User: The surface this minibinder covers is a patch of loops on bacterial 2-C-methyl-D-erythritol 2,4-cyclodiphosphate synthase.

Target: MRVGTGYDSHRFDPARPLLLGGLHFPDHPGLSGFSDGDAVAHAVIDALLGAAGLGDIGTHFPPGDERWRGADSMELLSRVVAMLHAADWRVGNVDVTVICESPRIGVRAGEMRRLLGERVDVAPEAVSVKGKSNERMGWIGRGEGIAVHAVALVVRPDGGTGGRRGPGTESTTPANG

Starting binder: MRKLSKADRKDYRKYLLFKRDARKMVRRMLRRAGDSPEKLEEVRSQVRYARRYLRKMYRKIFR

Structure prediction before any mutation:
Amino acid sequence: MRVGTGYDSHRFDPARPLLLGGLHFPDHPGLSGFSDGDAVAHAVIDALLGAAGLGDIGTHFPPGDERWRGADSMELLSRVVAMLHAADWRVGNVDVTVICESPRIGVRAGEMRRLLGERVDVAPEAVSVKGKSNERMGWIGRGEGIAVHAVALVVRPDGGTGGRRGPGTESTTPANG
Amino acid sequence: MRKLSKADRKDYRKYLLFKRDARKMVRRMLRRAGDSPEKLEEVRSQVRYARRYLRKMYRKIFR
């Protein structure tokens, strides 16, 4: 198994909707970014790519590529999960910390866990979402933006009775691999 | 009520840019919403927020 971390920070942009982990937070300035600004999705993407040794979000979705401008970050996350599956990795668990003075994360954490779990193909119990104040210190404390940390574990698919894996992929020849 | 100083003209340009950018974002949200009632309500919520924000900016300039 392997572990990866992701970090993302974005300034508030009041002209944009606020999206975090695929959830819309009404009556709040959104976040800047090359996609839809979903810093939670971005941090999770980077954690997964880091765990799998596949680079980072900018490697796969460059800002200069018009296909990704304004893109749905949860769709980008789905593409990263497909890449993990193609490399014979599966998500084990995901742990997210959202650092902001506003909005309140905890009241929506259960819904966010469900959406993230669906996208990374794990039960909601394998996803943790926590909100933290920065105690009014620094740029986060002044309300300039949001920071997100994510940690992800990736595992090889089990060799057990799950019945999901074909026998010819990982178990045949380590030298090809 | 504030007069239209050099600083007020700069703030008025920011107001106009915000208005343009908010319109672009609402249009993008509408395209992504399709016929989804939940997503359309998110668009309406965002429009209400943007209008309140614009009124606040305007009042600060022309108060």

How do they meet?

Advisor: Binder helix 1 lies along target Pro14 to Pro17 and reaches Asp36 and Asp72. Helix 2 shares the proline stretch and covers target His24 and Asp27 to Pro29. All structures and binding outcomes here are computed predictions, not measurements.

User: What happens to binding with Leu17Lys/Phe18Tyr/Gln46Phe in the binder? Leu17 has no steady contact, Phe18 rests on target Pro14 and Ala15, and Gln46 touches target Pro17 and hydrogen-bonds to His24.

Advisor: Predicted binding improves, making this the current lead. Tyr18 adds a hydrogen bond to the target's Pro14 backbone, while Phe46 trades the His24 bond for packing across Ala15, Arg16 and Pro17. Either may help, since rings suit proline surfaces. Lys17 stays clear.

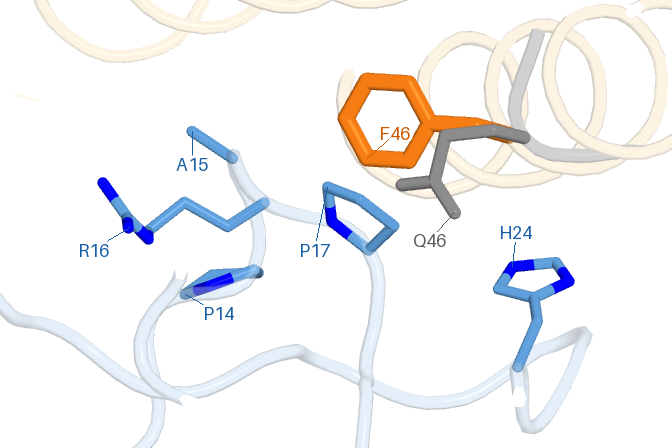
Gln46Phe near target Pro14 to Pro17 and His24, with the old side chain gray, the new one orange and target residues blue. These views use one predicted model apiece and draw its polar contacts as dashes; the description keeps to bonds found in a majority of the models.

User: Is Tyr18Asp/Ser45Asp/Tyr53Asp an improvement on that? Both tyrosines contact target Pro14, and Ser45 grazes His24, Pro26 and Asp27.

Advisor: No, it's a big predicted step backward, with no reliable placement. Losing both rings probably uncovers target Pro14, and its Asp27 may repel the added acids.

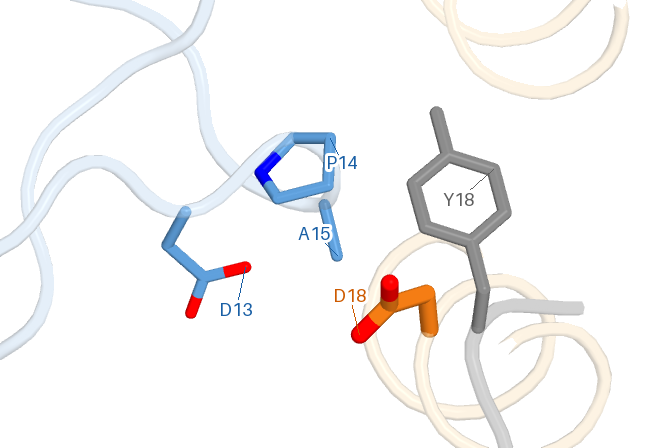
Tyr18Asp beside target Asp13, Pro14 and Ala15.

User: Would Met29Phe/Arg52Asn/Tyr53His help or hurt? The old residues meet target Pro17, Asp27 and Pro14, respectively.

Advisor: Hurt badly, by prediction. Phe29 adds target Leu19 and His53 keeps Pro14, but neutral Asn52 loses the Asp27 salt bridge, a plausible cause.

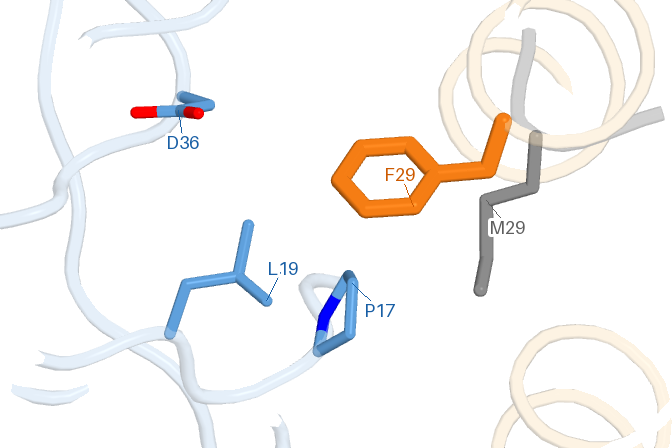
Met29Phe with target Pro17, Leu19 and Asp36.

User: So if I introduce Met25Phe/Met29Val/Tyr49Gln/Arg52Lys, does binding go down? The methionines cover target Pro17, Met25 also Arg16; Tyr49 spans Pro14 and Asp27 to Pro29; Arg52 pairs with Asp27.

Advisor: Yes, predicted binding drops sharply, and the docking is uncertain. Losing the ring that bridges two target segments may contribute.

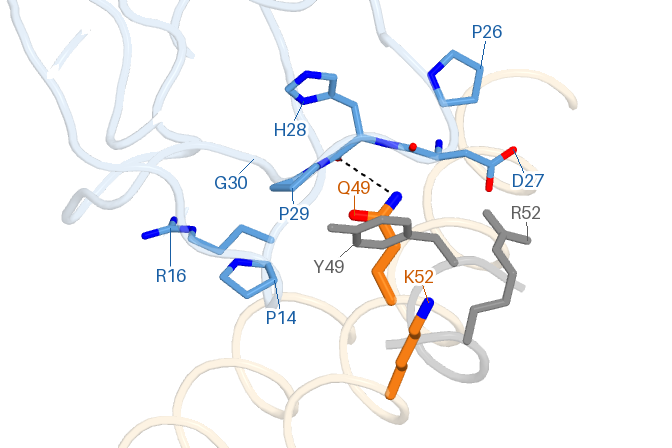
Tyr49Gln/Arg52Lys near target Pro14 and Pro26 to Gly30.

User: What does Tyr18Met/Met29Tyr/Glu42Pro do? Tyr18 bonds to the target's Pro14 backbone, Met29 touches Pro17, and Glu42 touches His24.

Advisor: Binding probably deteriorates. Packing persists and Tyr29 adds target Leu19, but Met18 loses the hydrogen bond, and proline may strain helix 2.

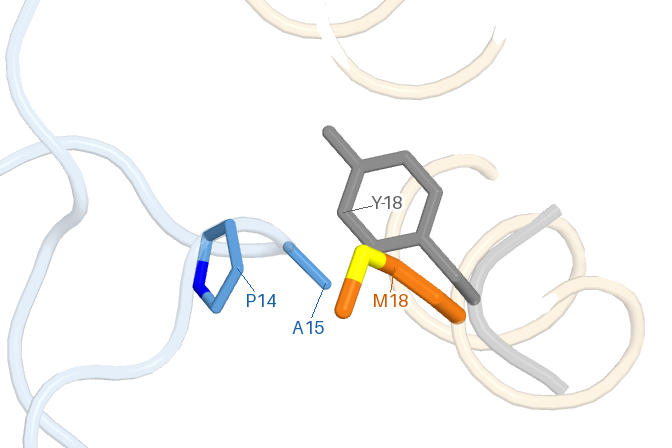
Tyr18Met against target Pro14 and Ala15.

User: Does Met25Val/Met29Leu/Glu42Tyr beat the current lead? These positions cover target Arg16, Pro17 and His24.

Advisor: No, it's predicted to be far weaker. Leu29 and Tyr42 keep their partners, but Val25 only brushes target Ala15 to Pro17, suggesting it is too short.

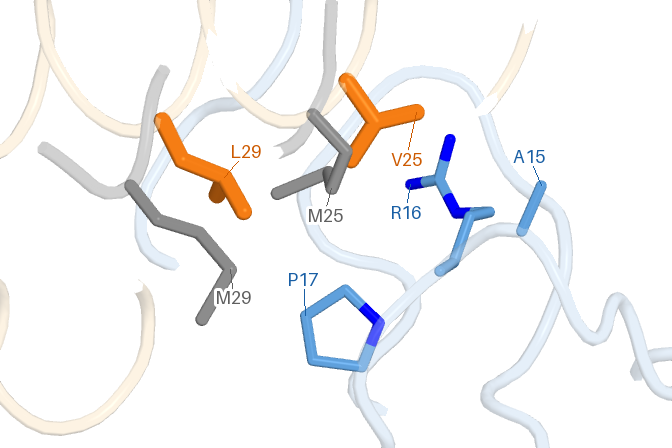
Met25Val/Met29Leu over target Ala15, Arg16 and Pro17.

User: Would Met1Arg/Met25Gln/Phe46Tyr help or hurt? Met1 has no regular partner, while Met25 and Phe46 both lie on target Arg16 and Pro17.

Advisor: It's expected to hurt considerably. Tyr46 gains a hydrogen bond to the target's Ala15 backbone, but Gln25 loses Arg16, which may outweigh it. Arg1 remains unengaged.

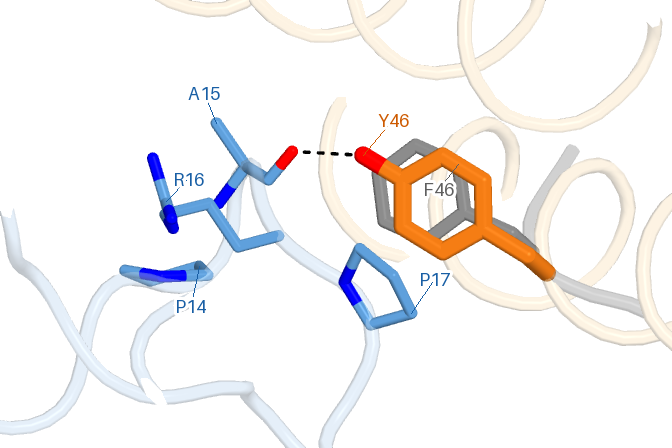
Phe46Tyr beside target Pro14 to Pro17.

User: If I introduce Asp21Ala/Asp35Asn/Val47Ile, does binding fall? Asp21 grazes target Ala15; the others have no lasting contacts.

Advisor: Yes, it falls in the prediction, and the binder sits differently. Ala21 now packs on target Pro14 and Ala15, while the others stay clear. These contacts don't explain the decline.

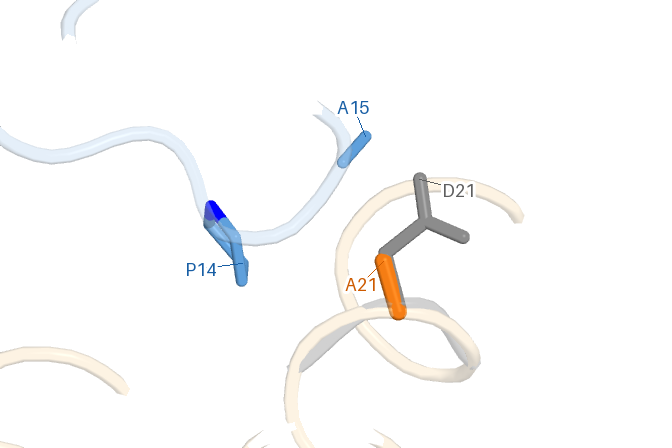
Asp21Ala near target Pro14 and Ala15, with the old binder overlaid on the new pose.

User: What happens with Asp35Gly/Glu42Gln/Ala50Val? Only Glu42 steadily touches the target, at His24.

Advisor: Binding probably improves, and this becomes the current lead. Gln42 keeps target His24, Gly35 and Val50 make no steady contact, and binder Arg32 gains packing on target Gly70. The benefit may be indirect, through loop flexibility or helix packing.

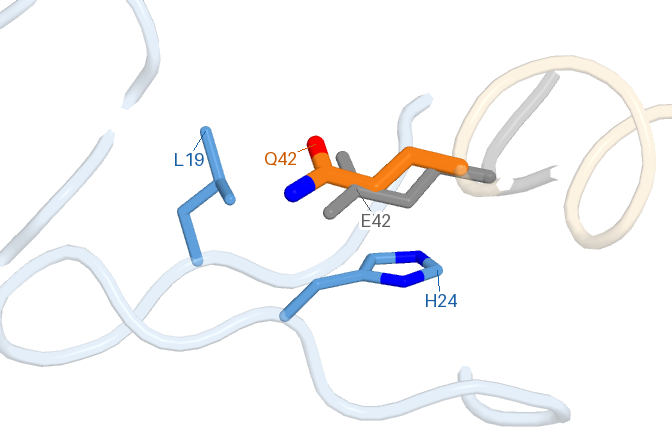
Glu42Gln with target Leu19 and His24.

User: Is Met29Glu/Phe46Trp/Tyr49Ser a step forward? Met29 and Phe46 share target Pro17, and Tyr49 links Pro14 with Asp27 to Pro29.

Advisor: No, the prediction is much worse, without a dependable pose. Serine probably cannot fill the ring's space, and Trp46 may crowd the loop.

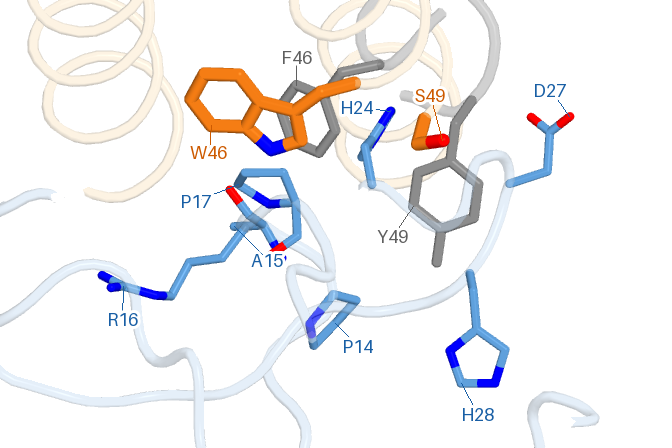
Phe46Trp/Tyr49Ser near target Pro14 to Pro17, His24, Asp27 and His28.

User: Would Arg32Gly/Tyr49Leu/Arg52Glu help or hurt? Arg32 now hydrogen-bonds to the backbone of target Arg69 and Gly70, Tyr49 covers Pro14 and Asp27 to Pro29, and Arg52 pairs with Asp27.

Advisor: Hurt greatly, in the prediction, and no convincing complex emerges. The ring and both arginines go, and Glu52 would likely repel target Asp27.

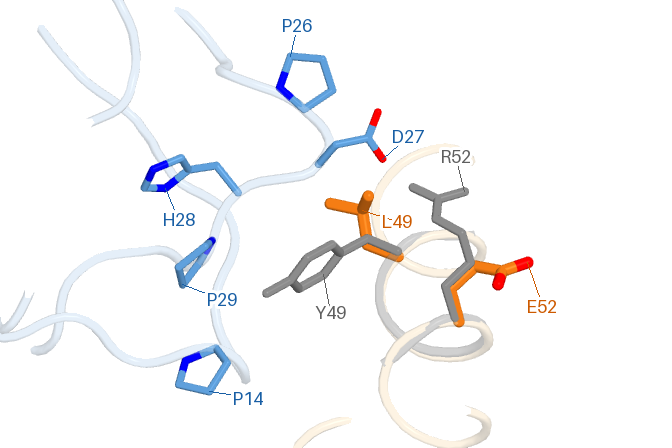
Tyr49Leu/Arg52Glu overlaid on the earlier pose, near target Pro14 and Pro26 to Pro29.

User: So with Ser45Tyr/Tyr49Phe/Tyr53Phe, does binding go down? Ser45 skims target His24 and Pro26; both tyrosines touch Pro14.

Advisor: Yes, it's predicted to drop steeply, leaving the placement unclear. Bulky Tyr45 may collide with the target, or the lost hydroxyls may matter.

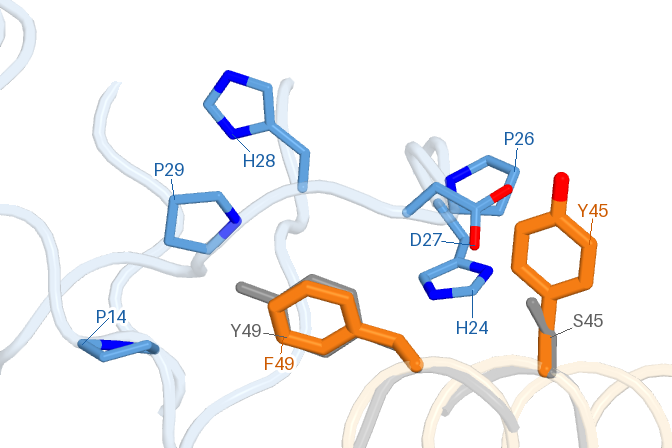
Tyr49Phe/Ser45Tyr overlaid on the earlier pose, near target Pro14, His24 and Pro26 to Pro29.

User: What comes of Met29Val/Phe46Tyr/Arg52Leu? Met29 touches target Pro17, Phe46 covers Ala15 to Pro17, and Arg52 pairs with Asp27.

Advisor: Binding probably deteriorates severely, with no trustworthy pose. Leucine cannot form the salt bridge, though the other replacements may share the blame.

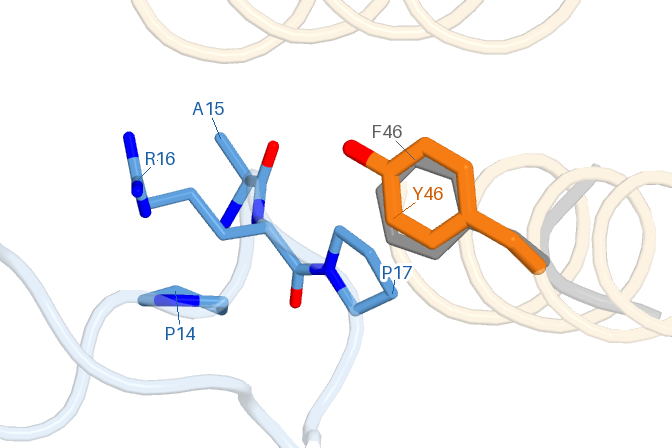
Phe46Tyr overlaid on the earlier pose, beside target Pro14 to Pro17.

User: Does Ala22Gln/Arg32Pro/Tyr53Phe improve on the current lead? Ala22 grazes target Ala15, Arg32 holds Arg69 and Gly70, and Tyr53 rests on Pro14.

Advisor: No, it's a large predicted setback, and the binder finds no clear position. Proline removes arginine's hydrogen bonding and may distort helix 1.

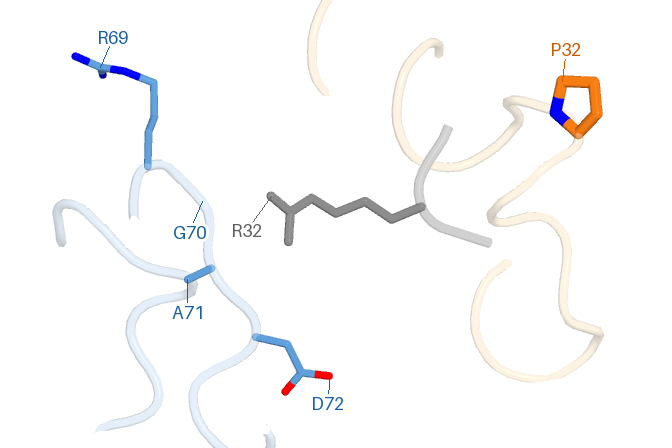
Arg32Pro overlaid on the earlier pose, near target Arg69 to Asp72.

User: Would Tyr18Asn/Asp21Glu/Ala22Gly/Met25Arg help or hurt? Tyr18 holds target Pro14, Asp21 and Ala22 skim Ala15, and Met25 covers Arg16 and Pro17.

Advisor: It's expected to hurt a lot, with the pose unresolved. The ring is gone, glycine may loosen the helix, and target Arg16 could repel Arg25.

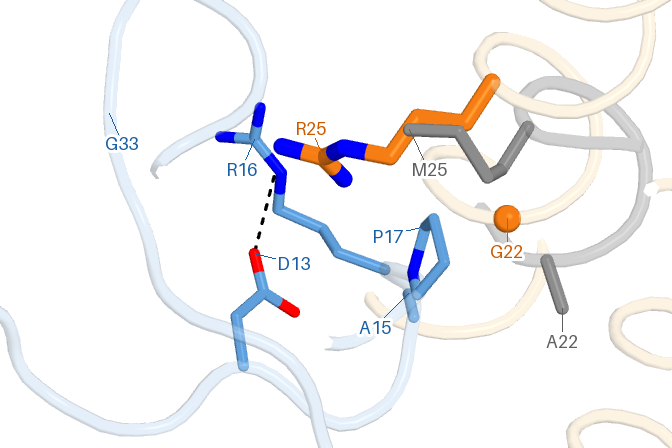
Met25Arg/Ala22Gly near target Asp13 and Ala15 to Pro17.

User: If I introduce Met25Glu/Met29Gln/Arg31Lys/Tyr49Trp, does binding go down? The methionines cover target Arg16 and Pro17, Arg31 has no steady partner, and Tyr49 spans Pro14 and Asp27 to Pro29.

Advisor: No, predicted binding goes up, so this is now the current lead. Trp49 keeps those contacts and hydrogen-bonds to the target's Pro14 backbone. Glu25 and Gln29 preserve the packing, Lys31 stays clear, and binder Arg32 leaves target Gly70 for Asp72 and a salt bridge with Asp36. The new bonds may help, as may an acid near target Arg16.

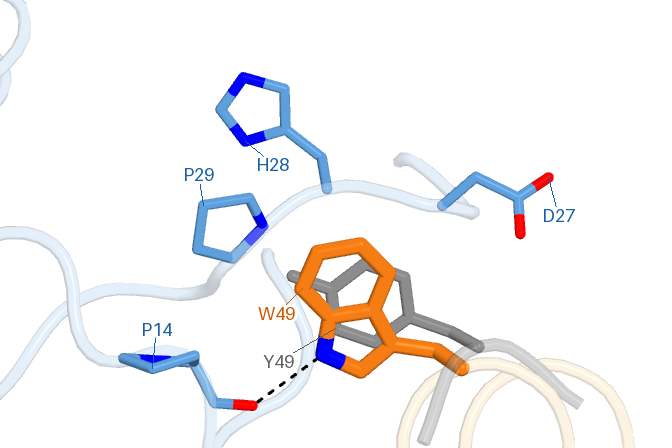
Tyr49Trp with target Pro14, Asp27, His28 and Pro29.

User: What happens with Ala22Gly/Gln42Met/Phe46Met/Arg52Lys? The old residues meet target Ala15 (lightly), His24, Ala15 to Pro17, and Asp27, respectively.

Advisor: Binding probably deteriorates markedly. Gly22 and Met42 keep their contacts, but Met46 retains only target Pro17 and Lys52 loses Asp27. Binder Tyr18 also loses its hydrogen bond, and Arg32 shifts toward target Gly70. Lost packing and charge pairing likely both contribute.

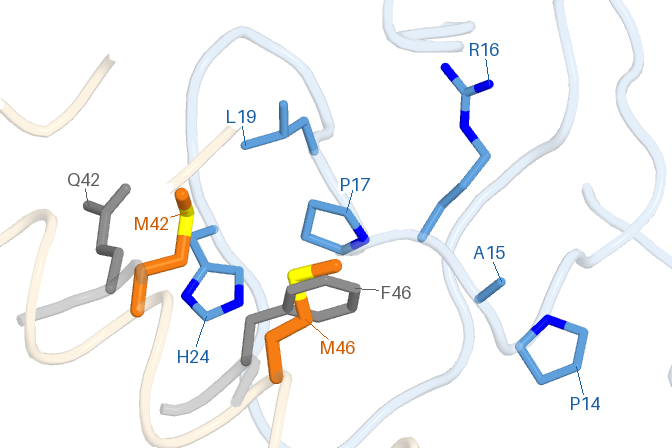
Phe46Met/Gln42Met near target Pro14 to Pro17, Leu19 and His24.

User: Which design is best overall, and what does this target want?

Advisor: The variant combining Leu17Lys/Phe18Tyr/Gln46Phe, Asp35Gly/Glu42Gln/Ala50Val and Met25Glu/Met29Gln/Arg31Lys/Tyr49Trp is predicted to bind far better than the start, with a confidently modelled interface.

Its sequence: MRKLSKADRKDYRKYLKYKRDARKEVRRQLKRAGGSPEKLEQVRSFVRWVRRYLRKMYRKIFR

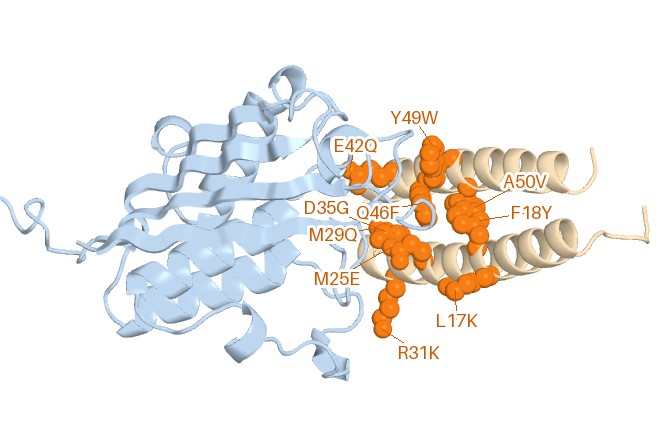
The final complex, with target pale blue, binder pale orange and side chains that differ from the start as orange spheres.

Replacements always come in groups, so individual roles are inferences. The predictions favor aromatic rings around target Pro14 to Pro17: binder Tyr18 and Trp49, which both hydrogen-bond to the Pro14 backbone, plus Phe46 and Tyr53.

They favor arginine at binder position 52 for target Asp27, where even lysine loses contact, and at 32 for target Asp36 and Asp72. Binder positions 25 and 29 can be polar, with glutamate and glutamine still covering target Arg16 and Pro17, and Gln42 suits target His24.

The predictions argue against stripping the rings, losing either arginine, shortening binder position 25, adding bulk at 45, or putting proline or glycine into the helices. Extra contacts elsewhere do not reliably compensate.